Scientist: What is the target, and where does the binder sit?

Colleague: It is a cyclic nucleotide-binding domain-containing protein from an Elusimicrobiota bacterium, possibly just one domain of it. An 87-residue helical minibinder covers a site formed by a phenylalanine-bearing loop and nearby strands and helices. All structures and outcomes here are predictions, with no binding measurements behind them.

Scientist: The target sequence is: MPFDDTLFLKRSVDVLGFFDVEQLKRITPDIVHSKYKKGQTVMLAGEFSANFFIIKNGSINIFTKENPKDPAMTLKKGDFFGVMNLFSGQASVVAIKAAEDFTDIIEIPYASFQKLLEMQPLLKEALLKKVEERMKGVNPQPAPPPPPTPPQNPPAA

The starting binder is: GLYELARETFYKLAEAKGPSPRISAEEALNAIINKLRANGYEVDEEEVLEMLRYIVIEVFPEYGKRVIRERKARERRKKKGGKKKKR

Here is the predicted structure of the unmutated complex.
Amino acid sequence: MPFDDTLFLKRSVDVLGFFDVEQLKRITPDIVHSKYKKGQTVMLAGEFSANFFIIKNGSINIFTKENPKDPAMTLKKGDFFGVMNLFSGQASVVAIKAAEDFTDIIEIPYASFQKLLEMQPLLKEALLKKVEERMKGVNPQPAPPPPPTPPQNPPAA
Amino acid sequence: GLYELARETFYKLAEAKGPSPRISAEEALNAIINKLRANGYEVDEEEVLEMLRYIVIEVFPEYGKRVIRERKARERRKKKGGKKKKR
């Protein structure tokens, strides 16, 4: 199973293809698998999520506020999502549902995803560039806010 | 203090969701506002939303590390148990 996921990531996920097998093996044991039936909700608009998502099999539909009944786009095997939630700390602005039965989604926990970012510092830029290209034909989302600086002193009681 | 209590409340929500938490902003706001007010703090929704931006970025990586550690510990016990089955 982890070796199968390693080959999948290397061969089928474009933004991860430049990692070698040994680099990917460092994080593939941490992967969580989730399976969905057609129409089942993967993520609701307004949710915070902890993981980086990749479609291993099947497909998903993304719905925006403007068109909640018709998908704005469909992502398929090898595509990723959930990047903006991880980088911005914002709740999702889209709803995501499985587009077909037997949709298999793998999730890389944020801590493991950080290991990938450390091994390849340009990964974040590559992911954001892919998201921008993806969104050009869809109702564009606002640019992500910069990461917040944690408060130095918590609010007083 | 106030921030630490809000952060702990969000962490407990993540625990309740399992290894791949999905937490609605409404659920997080309600839980945190209720907890803070029960402890004598006066806050409004806008203040908690602002705190949540920091809390999410802090908690999810921390909780994710715990999920990974617990998973690896279970895998080690399976390997030890398998080796001892020869008895």

How do they meet?

Colleague: Binder F10, A25, L52, V56 and F60 gather around target F48. In a binder loop, S20 hydrogen-bonds to target N51 and E107, and R22 forms a salt bridge with that glutamate. The binder's third helix runs past target Y110 and D30. Each candidate is built on the best design so far, the template, and compared with it.

Scientist: What does E42P+R53Q+F60N do to the binder?

Colleague: It ranks lower. Position 42 has no stable contact either way, and Q53 settles against target P148. N60 keeps target A50 and reaches Y110 but leaves F48 and S49, while the binder loop loses hydrogen bonds to target N51 and Y36. A small amide may cover F48 poorly.

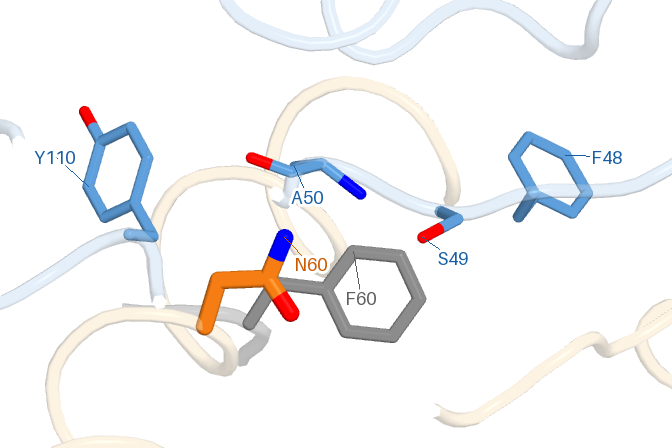
F60N beside target F48, S49, A50 and Y110, with the old side chain gray, the new one orange and target residues blue. These views use one predicted model apiece and draw its polar contacts as dashes; the description keeps to bonds found in a majority of the models.

Scientist: And I57V+F60K?

Colleague: Predicted binding is greatly reduced. In the template, I57 rests on target G89 and P148, and F60 on target F48, S49 and A50. The candidate cannot be placed reliably, so a penalty for burying lysine's charge is only an inference.

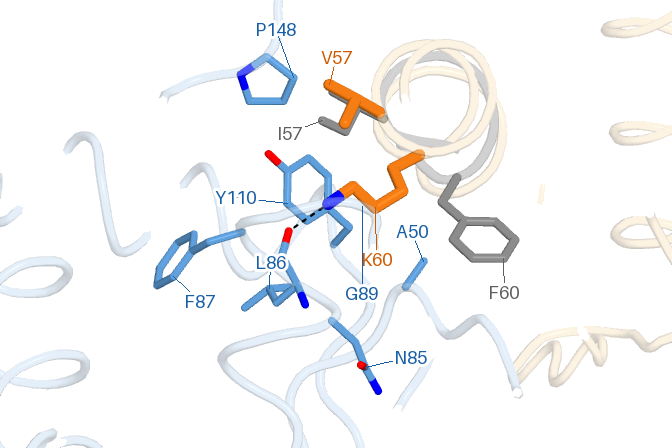
F60K and I57V near target A50, G89, Y110 and P148.

Scientist: How does R53T+R71L fare?

Colleague: It comes out behind in the prediction. Position 53 only grazes the target, before and after. Leucine cannot make R71's hydrogen bond to the backbone of target D30, and binder S20 loses its bond to target N51. Either loss could matter.

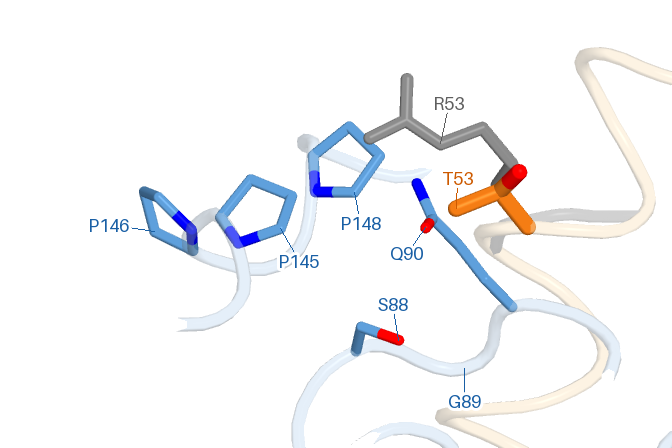
R53T near target S88, G89, Q90 and P148.

Scientist: What about Y3E+L52F+F60L?

Colleague: This candidate ranks lower. Y3 originally lies on target P151 and P154, while L52 and F60 meet target F48. The new arrangement is uncertain, but the shape of the side chains around F48 may matter as well as their nonpolar character.

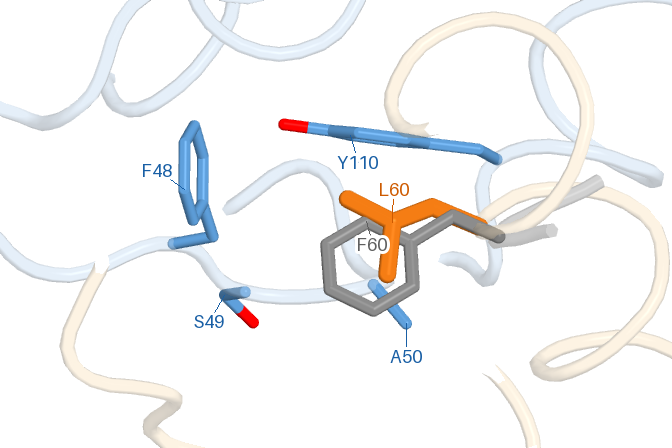
F60L with target F48, S49, A50 and Y110.

Scientist: What happens with S20N+F60M?

Colleague: It is predicted to bind more tightly and becomes the template. N20 retains the hydrogen bonds to target N51 and E107, and M60 retains the packing against target F48, S49 and A50. Elsewhere, binder R22 gains contact with target S49 but loses its bond to Y36. Flexible, nonpolar methionine may fit the loop better, though either substitution could be responsible.

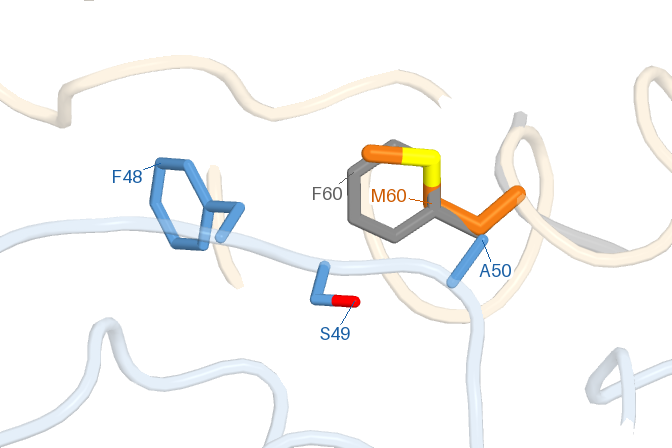
F60M with target F48, S49 and A50.

Scientist: And L52H+I57Y?

Colleague: That is computed to be strongly unfavorable. L52 borders target F48, and I57 lies along target S88, G89 and P148. No dependable pose emerges for their replacements; histidine may be too polar there, or tyrosine too bulky.

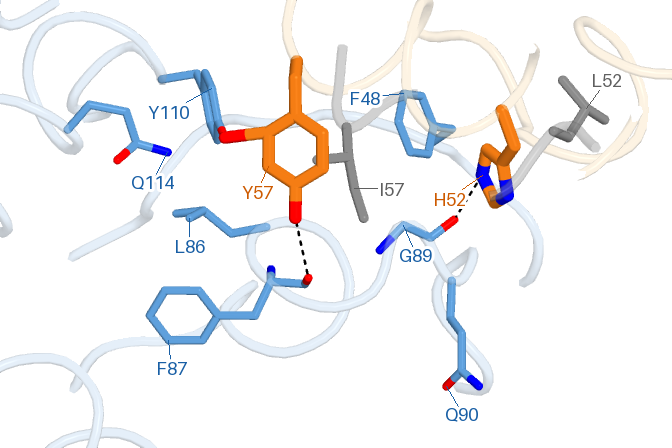
I57Y and L52H near target F48, G89, Q90 and Y110.

Scientist: How does R53V+P61M compare?

Colleague: It ranks far lower. The template sets R53 against target G89, Q90 and P148, and P61 against target Y110 and Q114. With the candidate's placement unresolved, the contacts do not explain the drop.

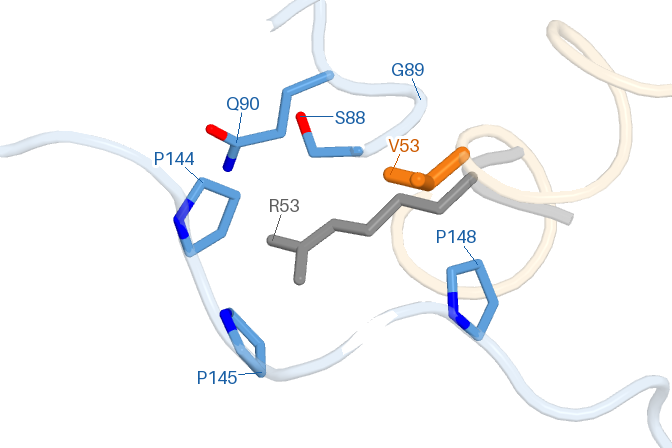
R53V laid onto the template's pose, near target G89, Q90 and P148.

Scientist: What does F10N+P21K give?

Colleague: Much weaker predicted binding. F10 lies against target F48, whereas P21 only brushes that loop. The new contacts are unknown, but swapping an aromatic ring for an amide plausibly strips away some of F48's nonpolar cover.

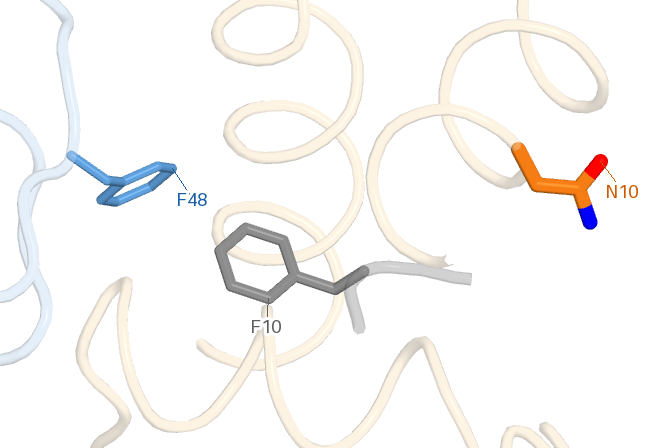
F10N overlaid on the template's pose, beside target F48.

Scientist: And S24P+P61L?

Colleague: It comes out ahead in the prediction, and both substitutions carry forward. Position 24 still just skims target G46 and E47. L61 keeps target Y110 and trades Q114 for A111. Proline may stiffen the binder loop, while leucine may suit the helix and its aromatic neighbor, but their effects are not separated.

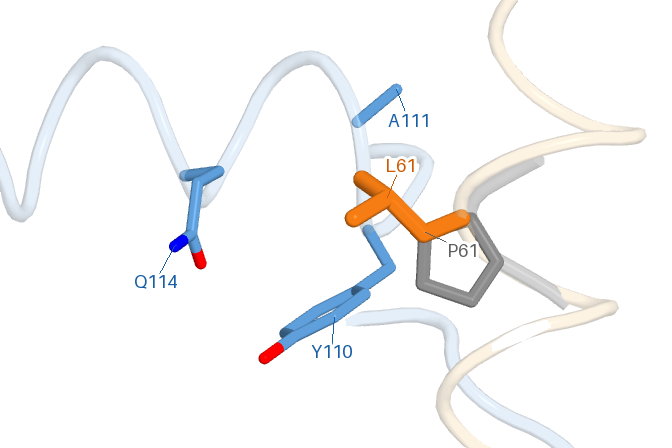
P61L with target Y110, A111 and Q114.

Scientist: What about F10I+N20L+R53I?

Colleague: Predicted binding falls sharply. The replaced residues meet the target at F48, at N51 and E107, and at Q90 and P145, respectively. The candidate has no trustworthy pose. Leucine's side chain cannot supply N20's hydrogen bonds, which is one possible cause.

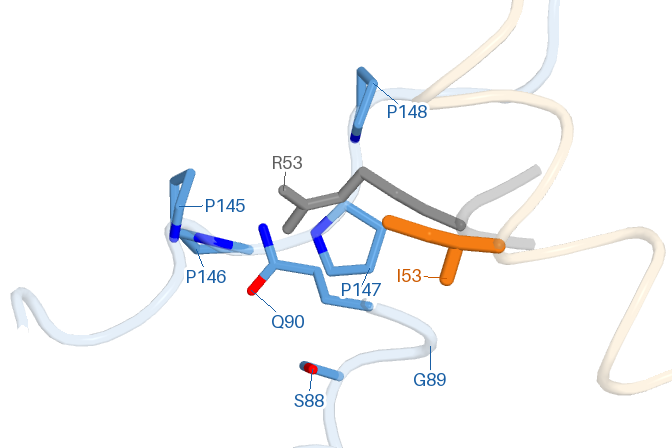
R53I laid onto the template's pose, near target G89, Q90 and P145.

Scientist: How does A28N+R71I do?

Colleague: It ranks much lower. A28 sits against target F48, while R71 only lightly touches target P29, D30 and V32 in this template. The new binding mode is unclear, but a larger, polar residue at 28 might crowd F48.

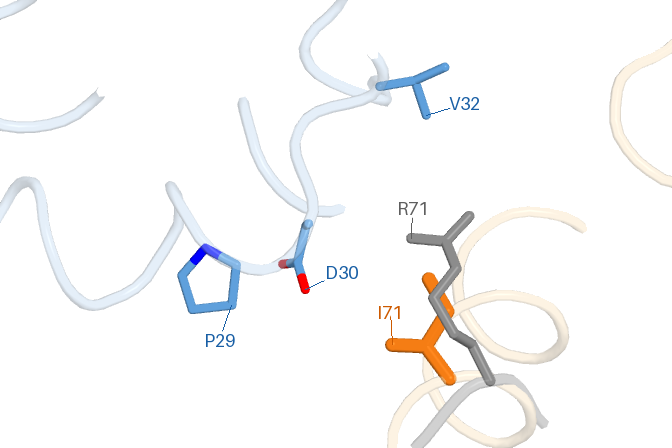
R71I overlaid on the template's pose, with target P29, D30 and V32.

Scientist: And R53Y+L61D?

Colleague: It is predicted to bind more weakly. Y53 keeps target Q90 and exchanges P145 for S88. D61 stays on target Y110 but loses A111. A short, charged side chain probably suits that patch less than leucine, although the tyrosine may also contribute.

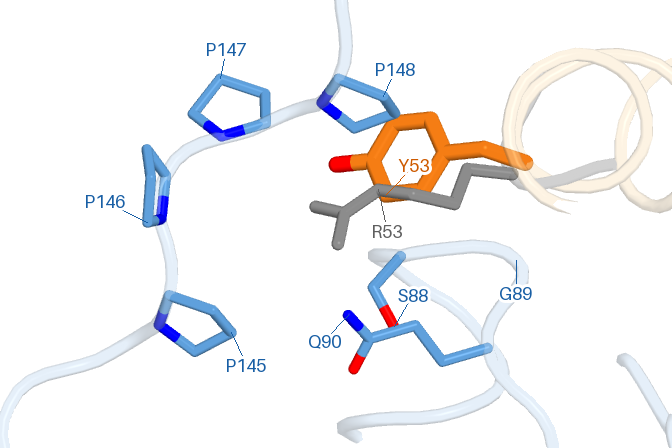
R53Y near target S88, Q90 and P145.

Scientist: What comes of G64S+K72R?

Colleague: Predicted binding is improved, making this the template. Glycine hardly reaches target A111, whereas S64 nestles against target Y110 and A111 and hydrogen-bonds to their backbone. R72 adds a salt bridge to target D30, though it remains near the like charge of target K115. These polar links plausibly outweigh losses elsewhere, including binder N20's bond to target E107.

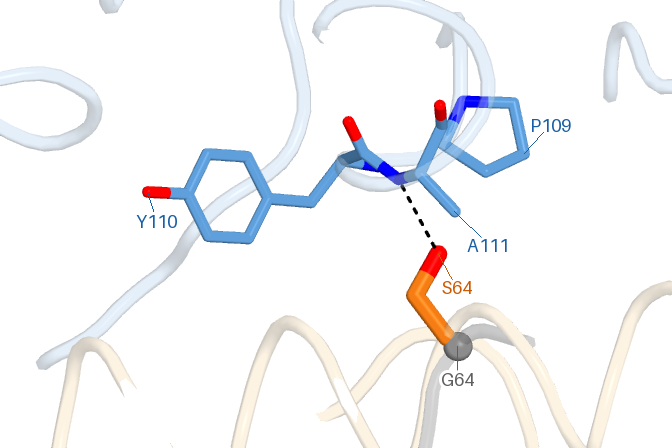
G64S with target P109, Y110 and A111.

Scientist: What about I57P+I68V+E75Q?

Colleague: It ranks higher, and all three are kept. P57 still meets target G89, and V68 still meets target D30 and P109. Q75 hydrogen-bonds to the backbone of target P29, where E75 has no lasting contact. That bond, or removing a negative charge near target D30, may help, but no substitution is isolated.

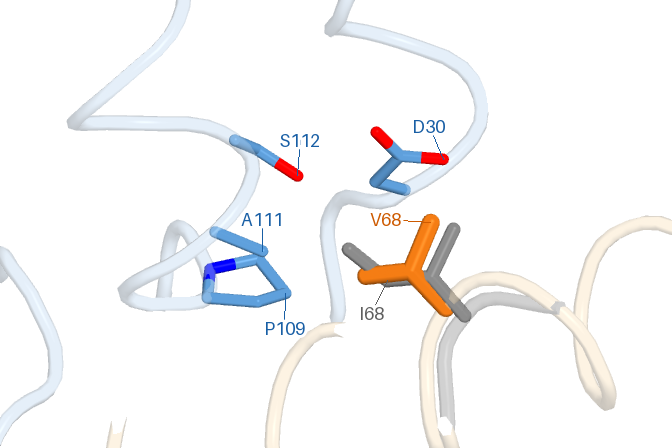
I68V with target D30, P109, A111 and S112.

Scientist: And M51R+Y54E?

Colleague: Predicted binding is essentially unchanged, so the template stays. Neither position holds a steady contact before or after, which probably explains why charges are tolerated.

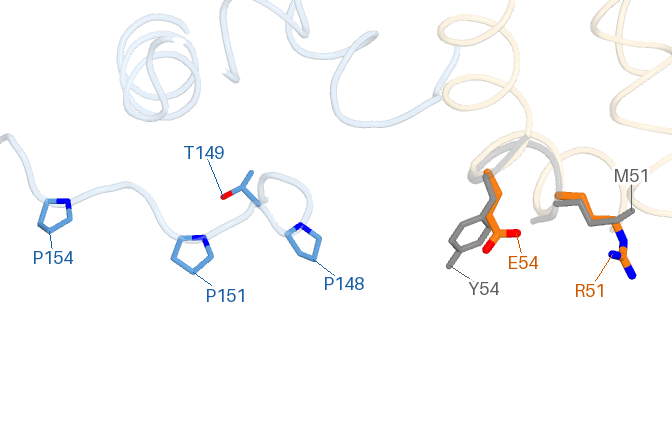
Y54E and M51R with target P148, T149, P151 and P154.

Scientist: How does S64A+R71P fare?

Colleague: It comes out far behind in the prediction. Alanine lacks serine's hydroxyl and loses the bonds to the backbone of target Y110 and A111. P71 gives up arginine's bond and packing with target D30, and the binder shifts. Both losses could contribute, and proline may also distort the helix at this point.

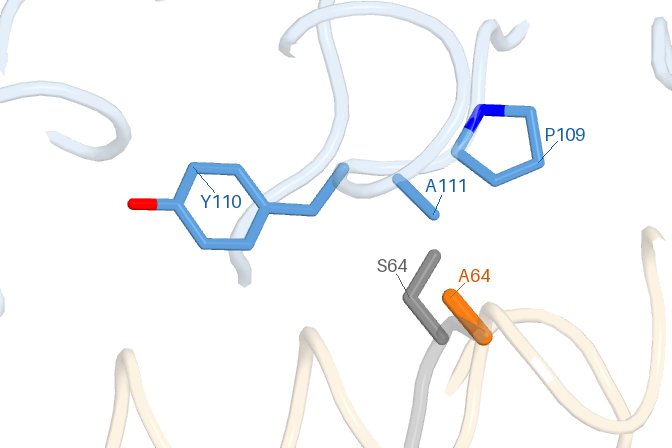
S64A with target P109, Y110 and A111.

Scientist: What does Y54E+V68L do?

Colleague: It ranks about level and is not carried forward. Position 54 remains disengaged, and leucine meets target D30 and P109 just as valine does. Binder R22 gains packing on target F53, while binder R72 and Q75 lose bonds to the target backbone, perhaps offsetting that gain.

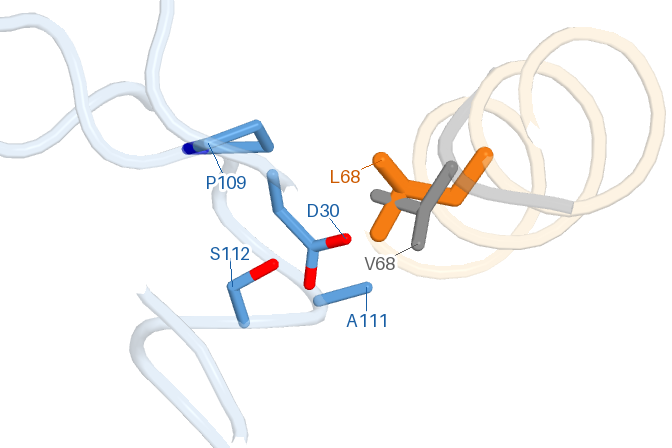
V68L with target D30, P109, A111 and S112.

Scientist: And P21Q+R22E?

Colleague: That is computed to be highly unfavorable. Position 21 loses only a glancing contact. R22's salt bridge to target E107 and its bond to the backbone of target V42 disappear, and E22 lies against target E47, F48 and S49. The charge reversal likely replaces attraction to E107 with repulsion from E47, though it is not tested alone.

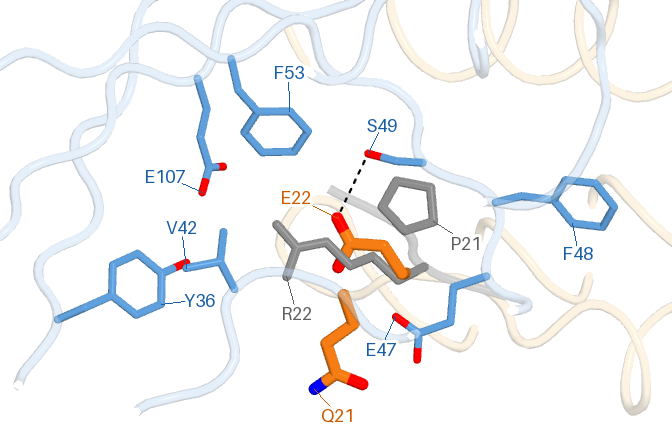
R22E and P21Q near target V42, E47, F48 and E107.

Scientist: Which design is best overall?

Colleague: The one carrying S20N+S24P+I57P+F60M+P61L+G64S+I68V+K72R+E75Q. It ranks far above the start, and its interface is predicted with confidence.

Its sequence is: GLYELARETFYKLAEAKGPNPRIPAEEALNAIINKLRANGYEVDEEEVLEMLRYIVPEVMLEYSKRVVRERRARQRRKKKGGKKKKR

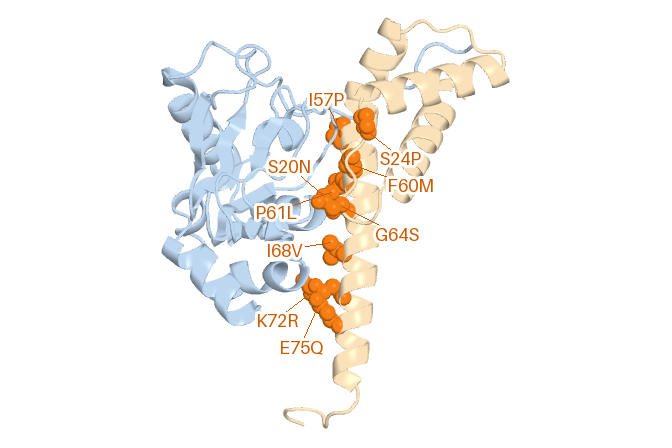
The final complex, with the target pale blue, the binder pale orange and side chains that differ from the start as orange spheres.

Scientist: So what does this target want from a binder?

Colleague: The predictions favor nonpolar cover for target F48, supplied by binder F10, A25, A28, L52, V56 and M60, with L61 against target Y110 and A111. In the binder loop, they favor a hydrogen-bonding side chain at 20 for target N51 and E107, and arginine at 22 for E107. Binder I23 and A25 add backbone bonds to target F48 and G46.

Along the third helix, the favored pattern is serine at 64 for the backbone of target Y110 and A111, arginines at 71 and 72 for target D30, and glutamine at 75 for target P29. Binder position 68 accepts several aliphatic side chains, and 51 and 54 tolerate charge.

Because the substitutions come in groups, these preferences are inferences. The predictions argue against polar replacements around target F48, acidic residues at binder positions 22 and 61, and removing the hydrogen-bonding groups at 20, 64 and 71.